The target is an HTH arsR-type domain-containing protein.

Target sequence: MNYESYAVKLKTITDPKRMKIIDLLSCGEMCACDILVHFDFTQPTLSHHMKILENAGFVEVMKKGKWHHYSLNQDELKVFMTEFNQLFFNSDNCICQKNNV

Starting antibody Fv, numbered sequentially along each chain: VH: QVQLQESGGGLVNLGGSMTLSCVASGFTDDNRLMSWVRQTPEKTLELVAAINGHRDATYYPDTLKGRVTISRDNAKKTLYLQMSSLNFEDTALYYCARHEDGGMVLEYWGQGTTVTVSS VL: DIELTQSPPSLPVSLGDQVSISCRSSQSLDDDEGNSYLHWYLQKPGQSPKLVIYKADDRDSGVPDRFSGSGSGTDFTLKISRVAAEDLGLYFCSQSYTVQITFGSGTKLEIK

Every structure and effect described here is a computed prediction, not a measurement.

The first design combines heavy-chain M104L in CDR-H3 with light-chain Y54W in the framework. The methionine lies against target C33 and L36, the tyrosine against target K66. The design ranks about level with the starting antibody, which remains the incumbent. Leucine keeps both hydrophobic contacts and tryptophan adds target W67, a gain perhaps offset by a lost hydrogen bond from light-chain K55.

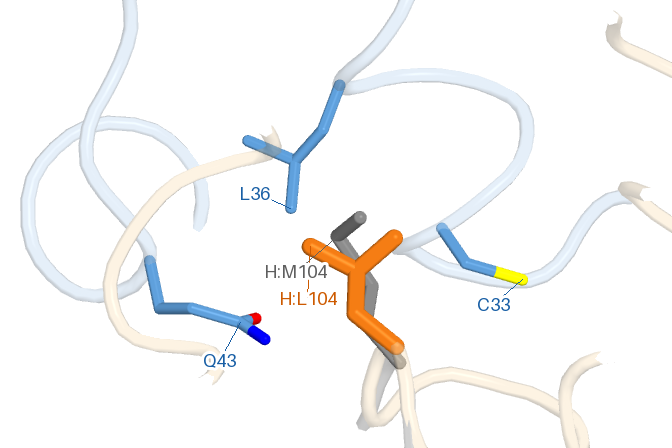
Heavy-chain M104L beside target C33, L36 and Q43, with the old side chain gray, the new one orange and target residues blue. Throughout, dashed lines are the polar contacts of just the one model drawn; only those that persist from model to model count as bonds in the text.

Heavy-chain N31K+D56N alters a CDR-H1 residue that grazes target D34 and a CDR-H2 residue hydrogen-bonded to target H38. The design is predicted to bind better and becomes the incumbent. Neither new residue makes a firm contact, but heavy-chain N52 and H54 gain hydrogen bonds to target D34 and H38, respectively. Shedding negative charge near target D34 may help, though neither substitution is tested alone.

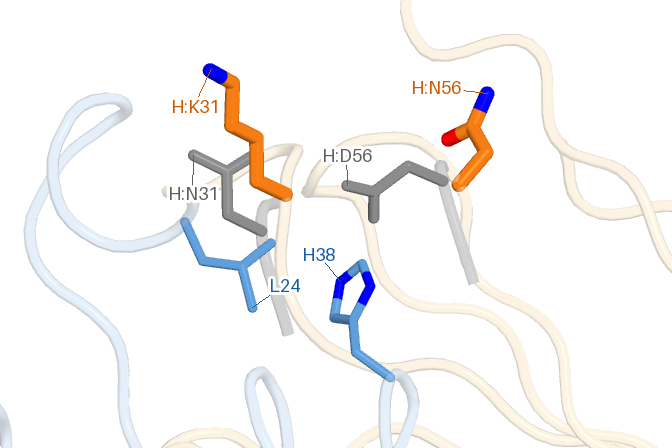
Heavy-chain N31K+D56N with target L24 and H38.

In CDR-H1, heavy-chain R32F+L33A replaces an arginine that brushes target H69 and a leucine resting on target C33 and V37. The design ranks far lower. It yields no reliable pose, and losing the leucine's hydrophobic bulk is only one possible cause.

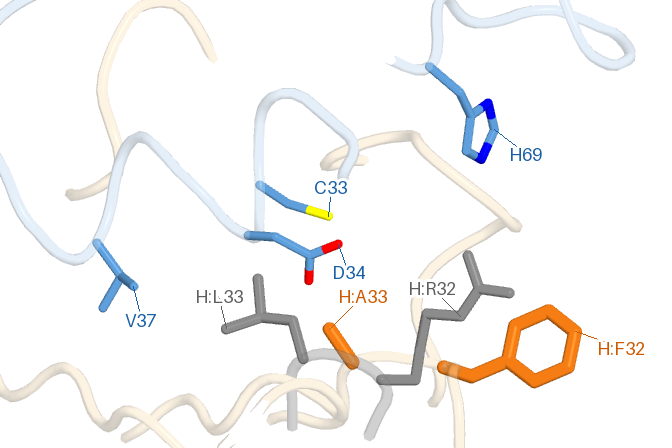
Heavy-chain R32F+L33A with target C33, V37 and H69.

Heavy-chain L33I+D101T comes with light-chain D60E. Besides that same leucine, it changes a CDR-H3 aspartate touching target W67 and a CDR-L2 aspartate salt-bridged to target K66. Predicted binding is far worse. Although two substitutions are conservative, the antibody cannot be placed with confidence, leaving the cause unresolved.

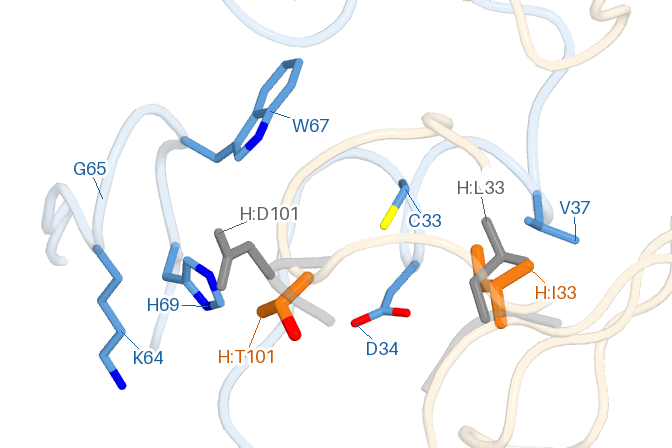
Heavy-chain L33I+D101T with target C33, V37 and W67.

Heavy-chain R32N changes only the arginine at the edge of target H69. The modelled interface deteriorates. Asparagine finds no lasting partner and heavy-chain L33 loses target C33, suggesting that the arginine helps position its neighbour.

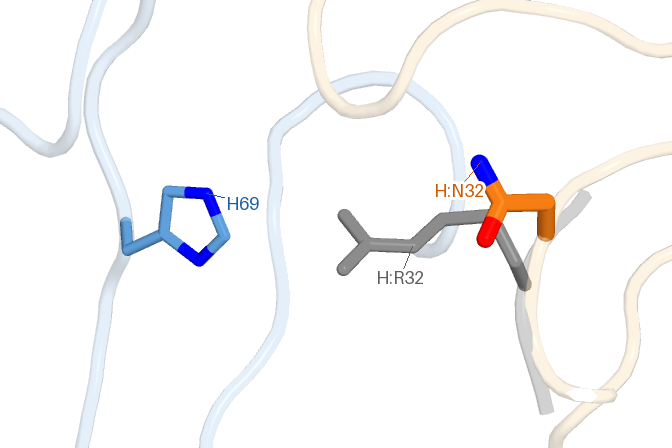
Heavy-chain R32N with target H69.

Heavy-chain E100M in CDR-H3 joins light-chain S96G+V99A in CDR-L3. The glutamate has no consistent contact, the serine's backbone hydrogen-bonds to target Q43, and the valine meets target V37. This design ranks far higher, and all three substitutions are carried forward. Methionine lies against target W67, glycine preserves the backbone bond, and alanine skims target L36 and V37. The pose shifts, taking heavy-chain H54 from target D34 and H38 to C27. Smaller light-chain residues may permit the move, while methionine plausibly suits an aromatic surface better than glutamate does.

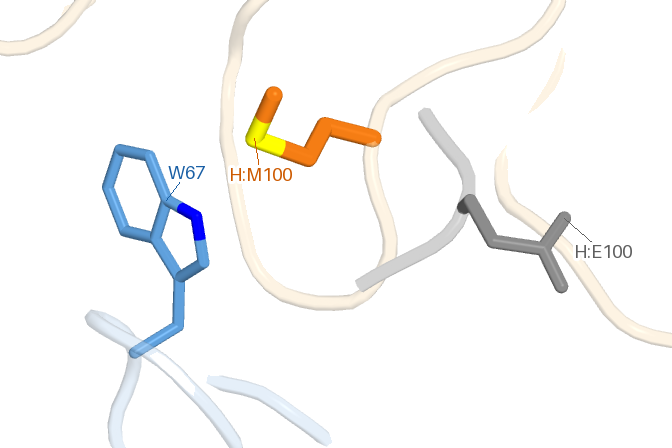
Heavy-chain E100M with target W67.

Heavy-chain D101P+G102P changes two CDR-H3 residues in light contact with target W67 and H69. The pair is expected to hurt badly. The second proline settles against target W67, but heavy-chain M100 and V105 and light-chain Y54 all lose that ring. Consecutive prolines probably restrict the loop to an unsuitable shape.

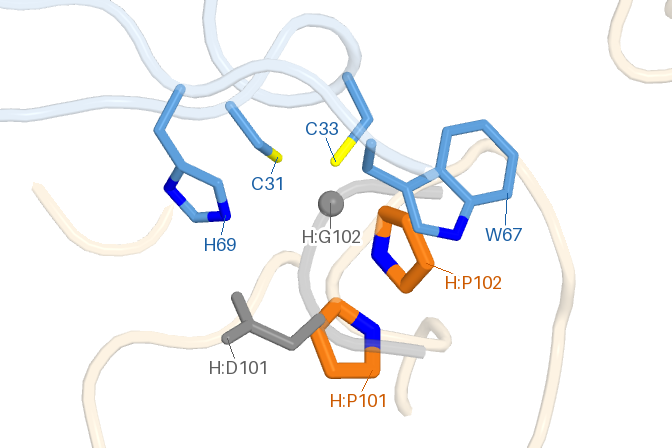
Heavy-chain D101P+G102P with target C31, C33, W67 and H69.

Heavy-chain N52S in CDR-H2 accompanies light-chain G96Y. The asparagine rests on target D34, and the glycine's backbone bonds to target Q43. The modelled interface deteriorates sharply. Serine hydrogen-bonds to target D34 and tyrosine keeps the backbone bond, yet heavy-chain H54 leaves target C27 for L24, and light-chain D31 loses target P44. The displacement seems to outweigh the new bonds.

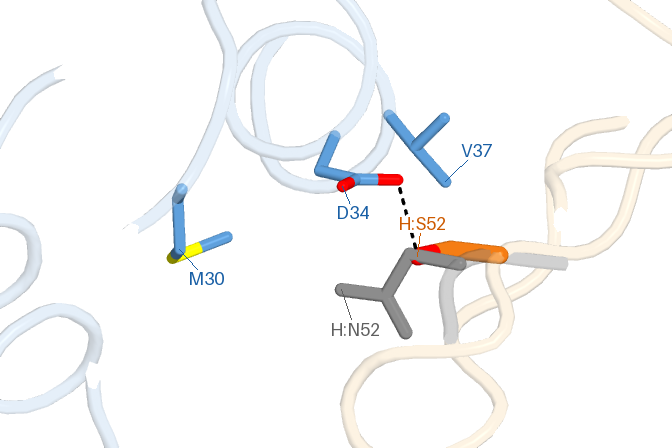
Heavy-chain N52S with target M30, D34 and V37.

Heavy-chain G102R replaces a glycine loosely bordered by target C31, C33, W67 and H69. The design is predicted to bind far worse. No dependable pose emerges; the site may lack room for arginine, or the loop may need glycine's flexibility.

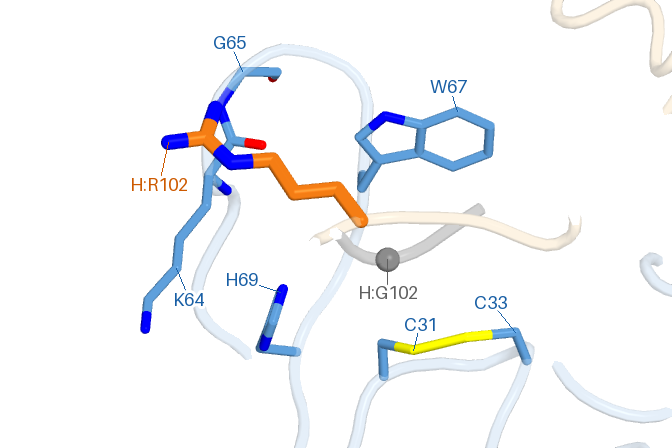
Heavy-chain G102R with target C31, C33, W67 and H69.

Heavy-chain G103I replaces the adjacent glycine, which grazes target C33 and W67. The modelled interface improves, making this the incumbent. Isoleucine covers target W67 as heavy-chain M100 and V105 and light-chain Y37 withdraw from it. Heavy-chain D101 and H54 also gain hydrogen bonds to target W67 and E29, respectively. One well-placed aliphatic side chain may suit the indole better than the earlier contacts did.

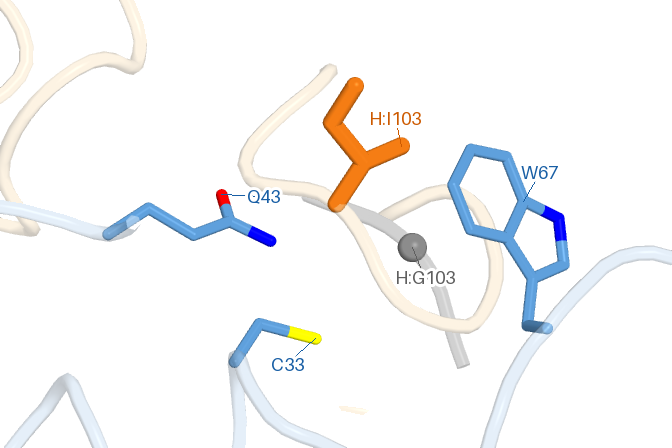
Heavy-chain G103I with target C33, Q43 and W67.

Heavy-chain N52K+I103L is paired with light-chain G96E. The asparagine bonds to the backbone of target D34, the isoleucine covers target W67, and the glycine now only brushes target Q43. The result ranks far lower. Lysine forms a salt bridge, leucine keeps the ring contact and glutamate adds hydrogen bonds, but heavy-chain L33 loses target C33 and heavy-chain H54 loses target C27. Attractive local pairings apparently come at the expense of the wider fit.

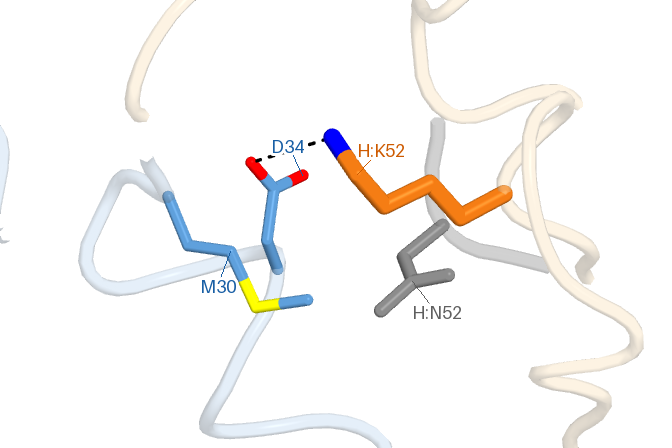
Heavy-chain N52K with target M30 and D34.

Heavy-chain K31H+G53Q+I103F changes CDR-H1 and CDR-H2 residues on the fringe of target D34, along with the isoleucine on target W67. Predicted binding is worse. Histidine makes no stable contact, glutamine hydrogen-bonds to target D34, and phenylalanine stays on the indole. The cost may lie in two lost hydrogen bonds, from heavy-chain H54 to target C27 and from heavy-chain D101 to target W67.

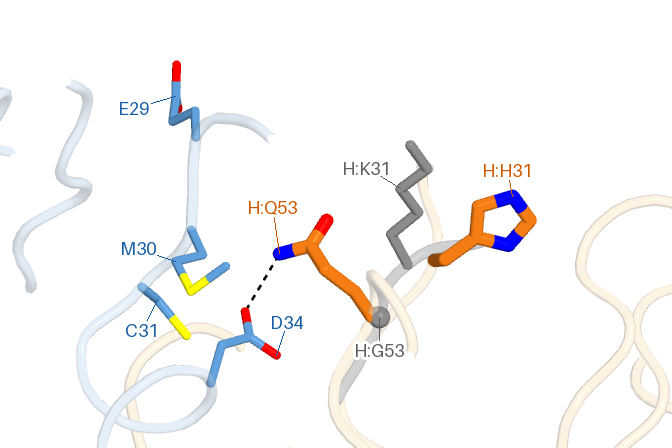
Heavy-chain K31H+G53Q with target E29, M30, C31 and D34.

Light-chain A99V restores the original valine where alanine now nestles against target L36 and V37. This substitution alone is expected to hurt greatly. Valine retains only target V37, while heavy-chain H54 and N56 lose their bonds to the target backbone at C27 and L24. Heavy-chain N52 regains its early bond to target H38, suggesting that the added bulk pushes the antibody back toward its former pose.

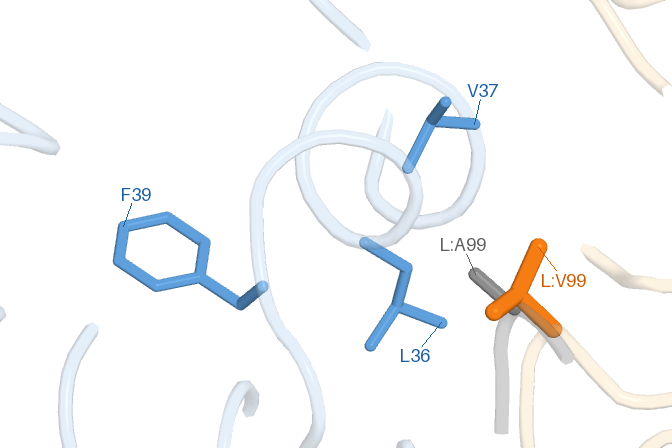
Light-chain A99V with target L36, V37 and F39.

Heavy-chain G102D comes with light-chain Y97S in CDR-L3. Both old residues bond to target Q43 through their backbones, and the tyrosine also lies across target T42 and P44. The design ranks far below the incumbent. Those bonds survive and aspartate reaches target C31, A32, W67 and H68, but serine loses the tyrosine's packing and heavy-chain H54 loses its hydrogen bonds. Either a crowded charge or the missing ring could be responsible.

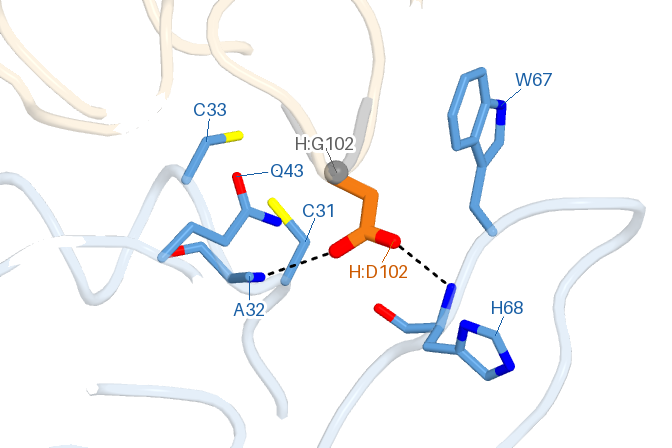
Heavy-chain G102D with target C31, A32, Q43, W67 and H68.

Heavy-chain H54P in CDR-H2 is combined with light-chain A99V+Q100S. The histidine bonds to the target backbone at C27 and E29, the alanine contacts target L36 and V37, and the glutamine engages target F39 and D40. The modelled interface deteriorates severely. Proline touches target M30 and D34 without hydrogen bonding, valine again misses target L36, and serine disengages. Since valine alone is very costly, the share of the other substitutions is unclear.

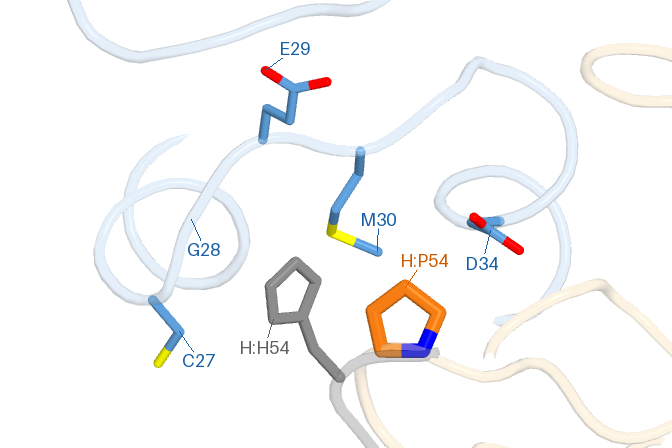
Heavy-chain H54P with target C27, E29, M30 and D34.

Heavy-chain H54L changes only that histidine, which also lies along target C27, G28 and M30. The design is predicted to bind worse. Leucine preserves this packing but makes neither hydrogen bond, and heavy-chain G102 loses its bond to target Q43. The exposed target backbone appears to need a polar partner as well as a matching shape.

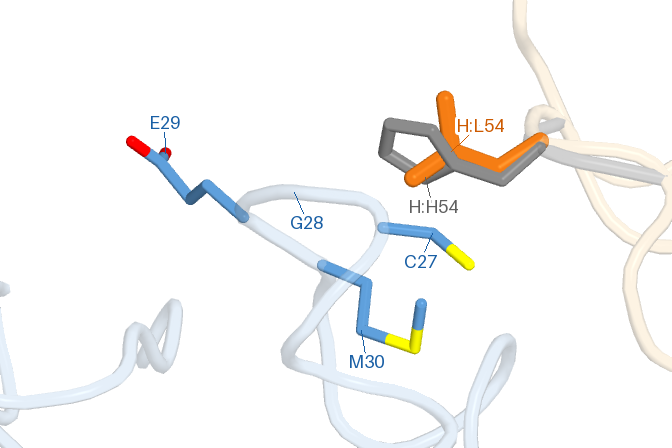
Heavy-chain H54L with target C27, G28, E29 and M30.

The best design overall carries heavy-chain N31K+D56N+E100M+G103I and light-chain S96G+V99A. It ranks far higher than the starting antibody, and its interface is predicted with confidence.

Final sequence: VH: QVQLQESGGGLVNLGGSMTLSCVASGFTDDKRLMSWVRQTPEKTLELVAAINGHRNATYYPDTLKGRVTISRDNAKKTLYLQMSSLNFEDTALYYCARHMDGIMVLEYWGQGTTVTVSS VL: DIELTQSPPSLPVSLGDQVSISCRSSQSLDDDEGNSYLHWYLQKPGQSPKLVIYKADDRDSGVPDRFSGSGSGTDFTLKISRVAAEDLGLYFCSQGYTAQITFGSGTKLEIK

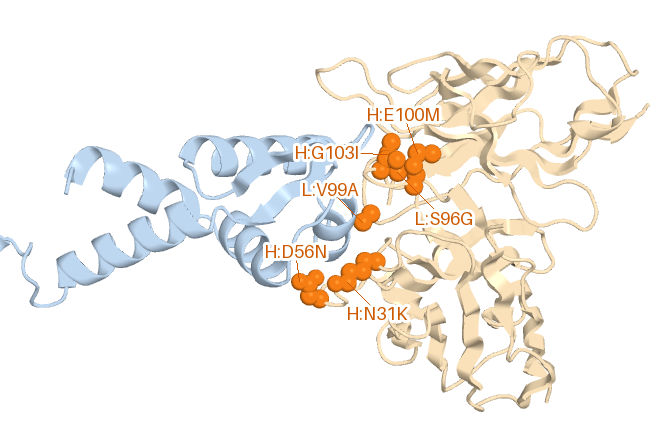
The final complex, with the target pale blue, the antibody pale orange and side chains that differ from the start as orange spheres.

The predictions favor a binder that covers this target's hydrophobic patches with carefully sized side chains: isoleucine at heavy-chain 103 on target W67, heavy-chain L33 and M104 over target C33, L36 and V37, and a small alanine at light-chain 99. Polar residues secure the target's backbone, with heavy-chain H54 at C27 and E29, heavy-chain N52 and N56 at D34 and L24, and light-chain Q100 at F39. Light-chain Y97 supplies an aromatic surface for target T42 and P44, though it is never tested alone.

The predictions also favor keeping glycine at heavy-chain 102 and arginine at heavy-chain 32. They weigh against extra bulk at light-chain 99, a nonpolar residue at heavy-chain 54, paired prolines in CDR-H3, and new bonds to target D34 that come at the cost of the hold on target C27.